# Side-chain changes in a minibinder against a DUF2789 domain-containing protein

The target is a DUF2789 domain-containing protein.

Target sequence: MHIENHSITSLFEQLGIGDSEEDINRFINRFAPIPSAVELHEAHCWNQSQAAFLKQAKEEDADWAEVVDQLNVMLRQA

Starting binder sequence: SKEEQKKALKELNKALVPIFGAIYETLEELKEASESEELKEAFEKAQKSLVRLRIKVAKIIFSAIRKAEQ

Structure prediction before any mutation:
Amino acid sequence: MHIENHSITSLFEQLGIGDSEEDINRFINRFAPIPSAVELHEAHCWNQSQAAFLKQAKEEDADWAEVVDQLNVMLRQA
Amino acid sequence: SKEEQKKALKELNKALVPIFGAIYETLEELKEASESEELKEAFEKAQKSLVRLRIKVAKIIFSAIRKAEQ
Repeated sequence: MHIENHSITSLFEQLGIGDSEEDINRFINRFAPIPSAVELHEAHCWNQSQAAFLKQAKEEDADWAEVVDQLNVMLRQA
Repeated sequence: SKEEQKKALKELNKALVPIFGAIYETLEELKEASESEELKEAFEKAQKSLVRLRIKVAKIIFSAIRKAEQ
């Protein structure tokens, strides 16, 4: 099976943002690039609970940390 | 069926996400309304525990989805 437990799609699902390929691409295009001086969880595109999840999941769960790092790269590449 | 189980688990996760978000935001409002530093710290600790629970619940749900796919 190819459904990953921890993927960009599942991360967007946990953030409560649309998790289709189209929704994810739209989100990235809207908010990238995040300034290099701003931590991912500090970006203005998140509400408070989204920011807290990103920060704490990266700190506390290695599988989520990998996906959060992937999102970080995606949001800085625009 | 396994497909129905997978769908139900995904729907459960989708329902839980806004619930966790709403609880987090309520705790933030209570923290901001608190005049006592000790009370602010208690609400912040509750927020950290809530997010930890959210991480664990997501892990359990995604693990169950993976088992349903086997």

All structures and effects on binding described here are computed rather than measured, and reflect how a structure prediction model judges the interface.

## Round 1: F62T

The F62T change leaves predicted affinity about level with the starting design, which remains the incumbent. Phe62, on the binder's second helix, rests against target Ser10, Gln14 and Trp64, whereas the smaller threonine contacts target Asn5 instead. The contacts do not explain why giving up the aromatic packing costs so little.

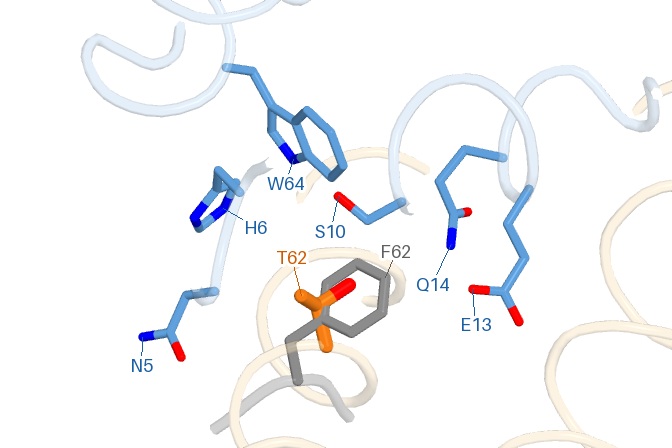
F62T is shown near target Asn5, Ser10, Gln14 and Trp64, with the old side chain in gray, the new one in orange and target residues in blue. These views use one predicted model apiece and draw its polar contacts as dashes; the text goes by what most predictions agree on, which may be fewer bonds.

## Round 2: K48R

With K48R, predicted affinity is essentially unchanged, and Lys48 stays. Either residue at this second-helix position forms a backbone hydrogen bond with target Gln56. A main-chain interaction is plausibly indifferent to a swap between two long, positively charged side chains.

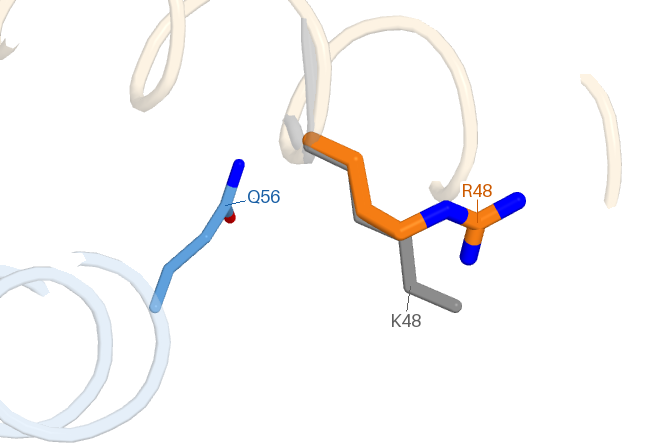
K48R is shown beside target Gln56.

## Round 3: G21N

G21N has no appreciable effect on predicted affinity and is not kept. Gly21, on the binder's first helix, only grazes target Ser49. Asparagine lies against that serine and hydrogen bonds to it, and binder Arg54 gains a bond to it as well. These polar contacts may only repay the cost of displacing water from the same groups.

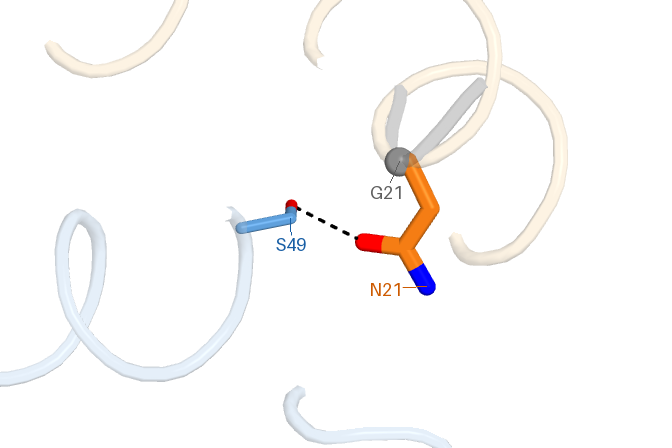
G21N is shown beside target Ser49.

## Round 4: R66K

Predicted affinity holds steady under R66K, so the incumbent stands. Arg66, near the end of the binder's second helix, leans on target Asn5, while lysine finds no lasting partner. The contact with Asn5 therefore seems to contribute little.

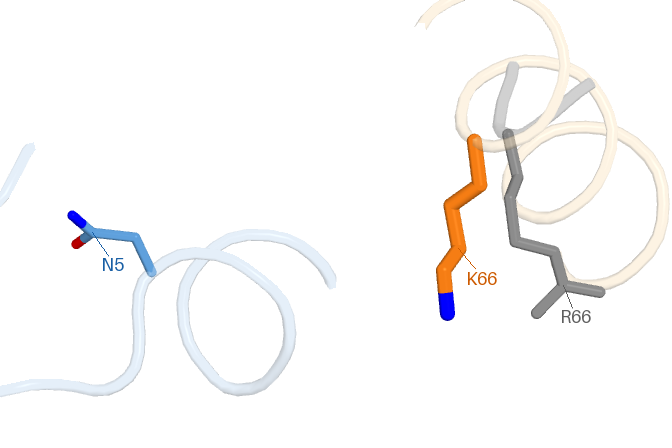
R66K is shown with target Asn5.

## Round 5: I55V

I55V decreases predicted affinity sharply and is discarded. Ile55, on the binder's second helix, sits against target Phe53, Gln56, Ala57 and Asp61. Valine, one carbon shorter, keeps the first three but no longer reaches Asp61. Binder Lys48 also loses its backbone hydrogen bond with target Gln56, although binder Ala58 gains contact with target Trp64. So large a penalty for so small a change suggests that this site needs a close fit.

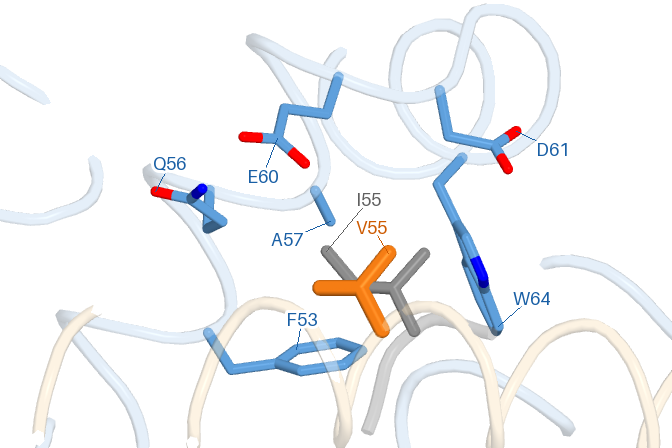
I55V is shown among target Phe53, Gln56, Ala57, Asp61 and Trp64.

## Round 6: E25V

After E25V, predicted affinity is much the same, and Glu25 is retained. This first-helix glutamate only skims target Asn47, Gln48 and Ser49, and valine just brushes Gln48. The position probably lies too far out on the rim for a hydrophobic side chain to bury useful surface.

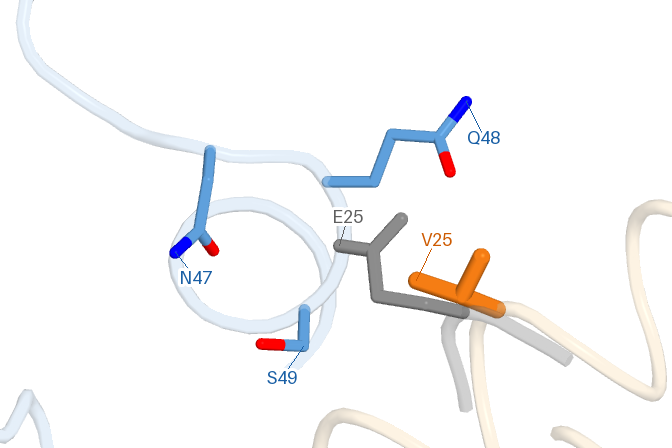
E25V is shown near target Asn47, Gln48 and Ser49.

## Round 7: R54W

Predicted affinity increases with R54W, and this design becomes the incumbent. On the binder's second helix, Arg54 hydrogen bonds to the backbone of target Gln14 and contacts target Phe53. Tryptophan gives up that bond and lies against both Ser49 and Phe53 of the target. Its broad, rigid ring may cover the phenylalanine better than a flexible, charged chain does.

Neighboring contacts shift too and may contribute. Binder Phe62 now touches target Glu13 and binder Arg66 hydrogen bonds to target Asn5, while binder Ile55 loses contact with target Asp61. That loss is tolerated here, so it is unlikely to explain the I55V penalty on its own.

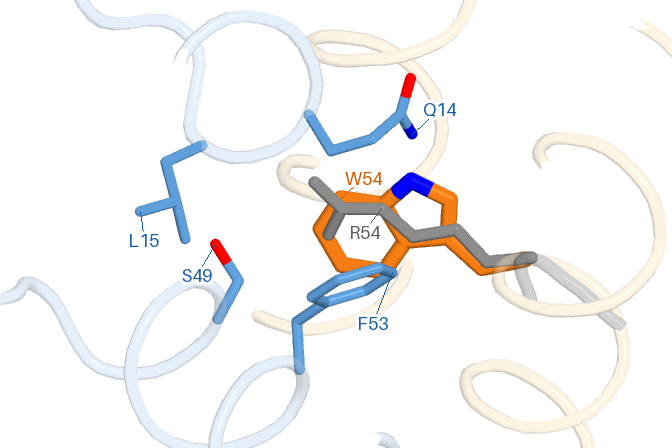
R54W is shown with target Gln14, Leu15, Ser49 and Phe53.

## Round 8: R66A

R66A makes no real difference to predicted affinity and is not carried forward. Alanine loses both the packing and the hydrogen bond that binder Arg66 makes with target Asn5. As with lysine at this position, the result suggests a dispensable contact at the edge of the interface.

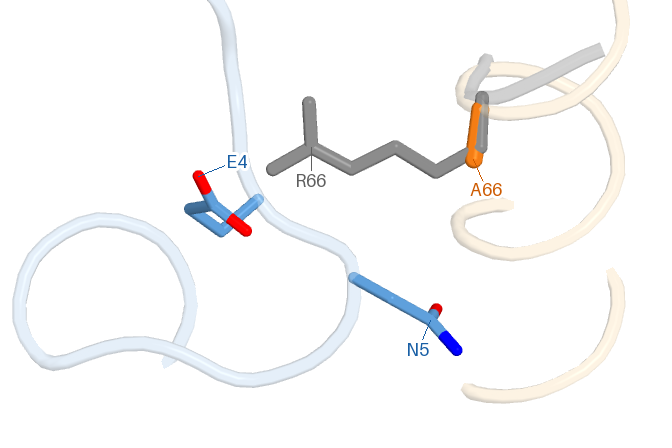
R66A is shown near target Glu4 and Asn5.

## Round 9: I55T

With I55T, predicted affinity decreases, and the binder keeps Ile55. In the incumbent, isoleucine contacts target Phe53, Gln56 and Ala57; threonine loses Gln56 and brings a hydroxyl group next to the two nonpolar residues. Valine and threonine are both branched like isoleucine but smaller, so lost hydrophobic bulk is a likely common cause. They are compared with different incumbents, so their penalties do not rank them against each other.

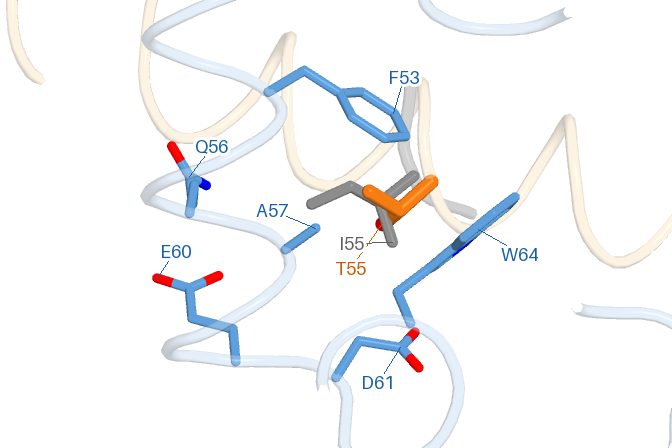
I55T is shown among target Phe53, Gln56, Ala57 and Asp61.

## Round 10: K48R

K48R, now in the design carrying Trp54, again leaves predicted affinity about where it was and is set aside. The backbone hydrogen bond with target Gln56 persists. Binder Arg66 loses its hydrogen bond to target Asn5, a further sign that this bond matters little.

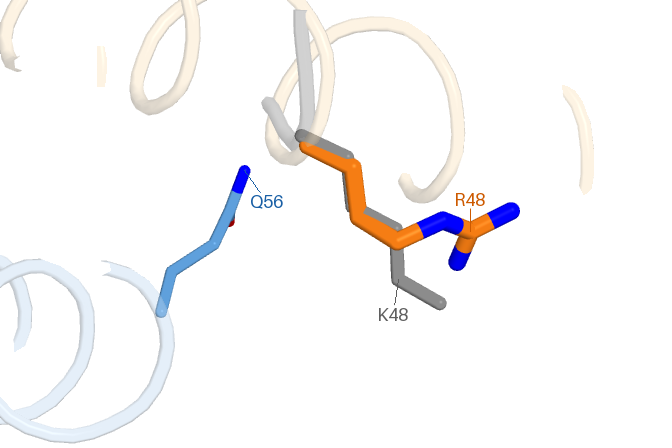
K48R is shown next to target Gln56.

## Round 11: A58S

A58S increases predicted affinity and joins R54W in the incumbent. Ala58, one helical turn beyond binder Trp54, touches target Gln14. Serine preserves that contact and adds a hydrogen bond to target Trp64. In addition, binder Ile55 regains contact with target Asp61, and binder Lys59 gains a salt bridge with target Asp63. The small hydroxyl group appears to supply a partner for the target tryptophan without crowding the site, though the neighboring gains may share in the effect.

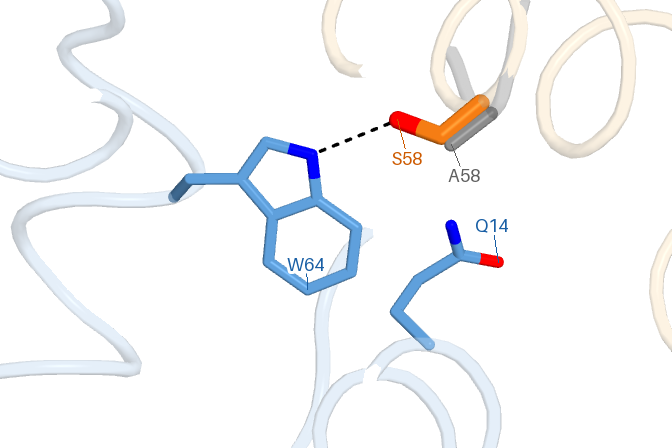
A58S is shown with target Gln14 and Trp64.

## Round 12: K7E

Predicted affinity stays flat with K7E, and the change is dropped. Neither lysine nor glutamate at this first-helix position makes a stable contact with the target, which probably explains why reversing the charge is tolerated. Added packing elsewhere, of binder Lys48 against target Gln56 and binder Ser58 against target Trp64, brings no evident benefit.

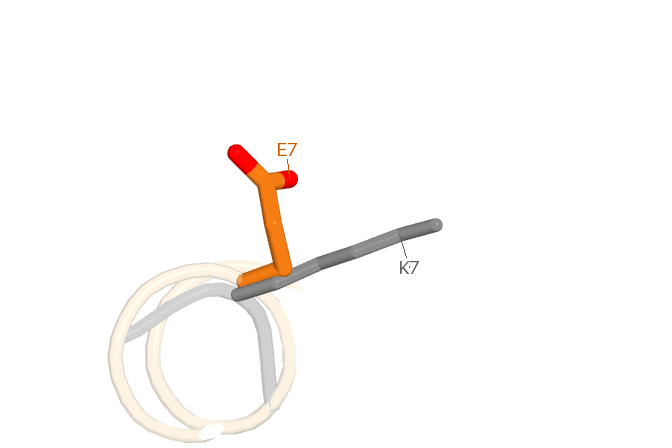
K7E is shown with no target residue close enough to draw.

## Round 13: K59M

A decrease in predicted affinity follows K59M, so Lys59 remains. This second-helix lysine lies against target Asp61 and forms salt bridges with both Asp61 and Asp63. Methionine touches target Asp63 and Trp64 but has no charge to pair with the aspartates. This acidic stretch of the target seems to favor a positive charge over a nonpolar chain of similar length.

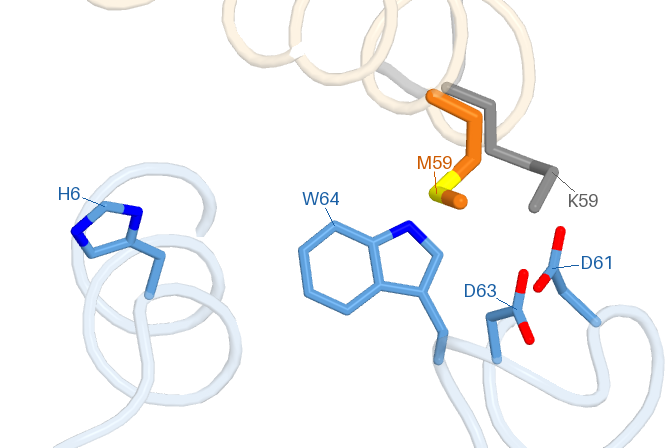
K59M is shown with target His6, Asp61, Asp63 and Trp64.

## Round 14: Y24L

Y24L decreases predicted affinity and is not adopted. Tyr24, on the binder's first helix, spans Gln48, Ser49 and Ala52 along a target helix, whereas leucine reaches only Ser49. A new contact between binder Glu28 and target Gln48 does not make up the difference. The long, flat tyrosine side chain likely covers surface that a shorter, branched one cannot.

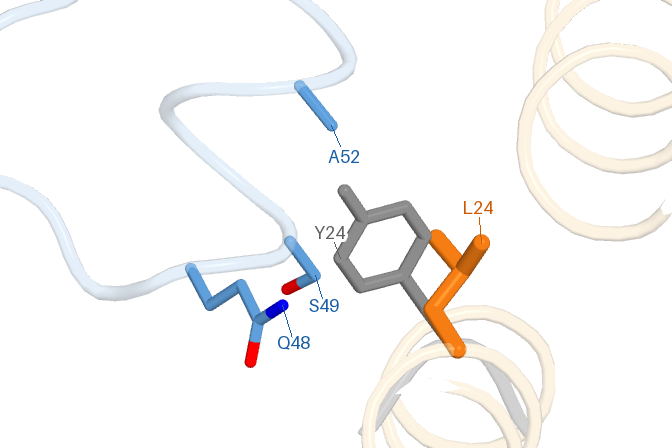
Y24L is shown beside target Gln48, Ser49 and Ala52.

## Round 15: F62Y

Under F62Y, predicted affinity increases, and the incumbent becomes R54W+A58S+F62Y. Binder Phe62 contacts target Ser10, Glu13, Gln14 and Trp64. Tyrosine keeps the packing against Ser10, Gln14 and Trp64, and hydrogen bonds to Glu13, Gln14 and the backbone of Ser10. Elsewhere, binder Trp54 gains a hydrogen bond to target Gln14, and binder Glu28 comes to rest against target Gln48.

Threonine at position 62 is neutral in the starting design, which hints that neither a ring nor a hydroxyl group is decisive alone. The advantage probably comes from a ring that holds the hydroxyl within reach of the target's polar groups.

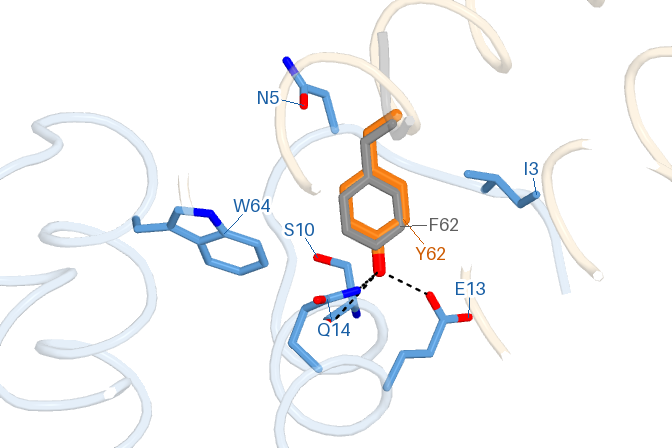
F62Y is shown among target Ser10, Glu13, Gln14 and Trp64.

## Round 16: F43Y

F43Y leaves predicted affinity effectively unaltered, and the incumbent is retained. Neither aromatic residue at this position on the binder's second helix has a persistent contact with the target. Unlike at position 62, the added hydroxyl group finds no partner across the interface.

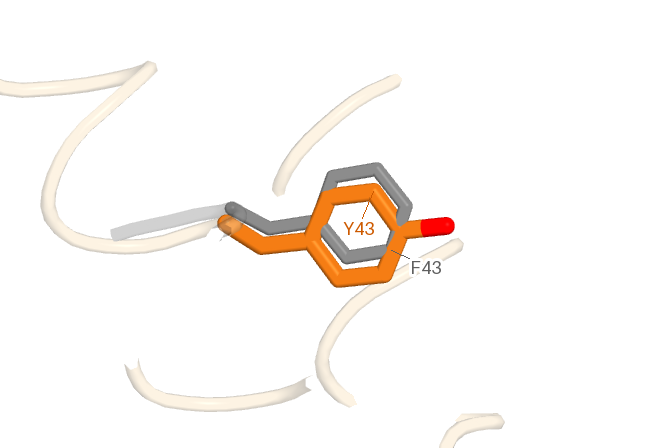
F43Y is shown with no target residue near enough to appear.

## The final design and what the target favors

The best design carries R54W+A58S+F62Y. Its predicted affinity is far higher than that of the starting design, and its interface is modelled with confidence.

Final binder sequence: SKEEQKKALKELNKALVPIFGAIYETLEELKEASESEELKEAFEKAQKSLVRLWIKVSKIIYSAIRKAEQ

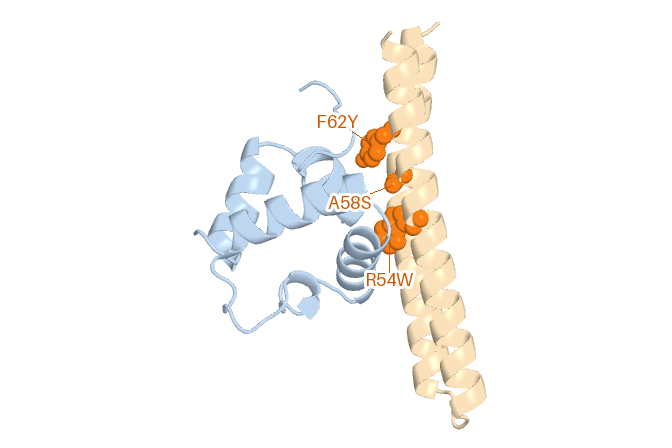
The final complex is shown with the target in pale blue, the binder in pale orange and the side chains changed by R54W+A58S+F62Y as orange spheres.

The predictions favor a binder whose second helix combines close packing with well-placed polar groups. Around target Phe53, they favor a large aromatic tryptophan at binder position 54 and the full bulk of isoleucine at 55. Serine at 58 offers a small hydrogen-bonding partner to target Trp64, lysine at 59 pairs with target Asp61 and Asp63, and tyrosine at 62 bonds to target Ser10, Glu13 and Gln14. On the binder's first helix, Tyr24 is preferred for covering target Gln48, Ser49 and Ala52.

The changes to avoid, by these predictions, are smaller side chains at binder positions 24 and 55 and removal of the positive charge at 59. The substitutions tried at 7, 21, 25, 43, 48 and 66 make little difference, even when they add or remove a hydrogen bond. Added polar groups appear to help most where the binder already packs against the target, near target Gln14 and Trp64.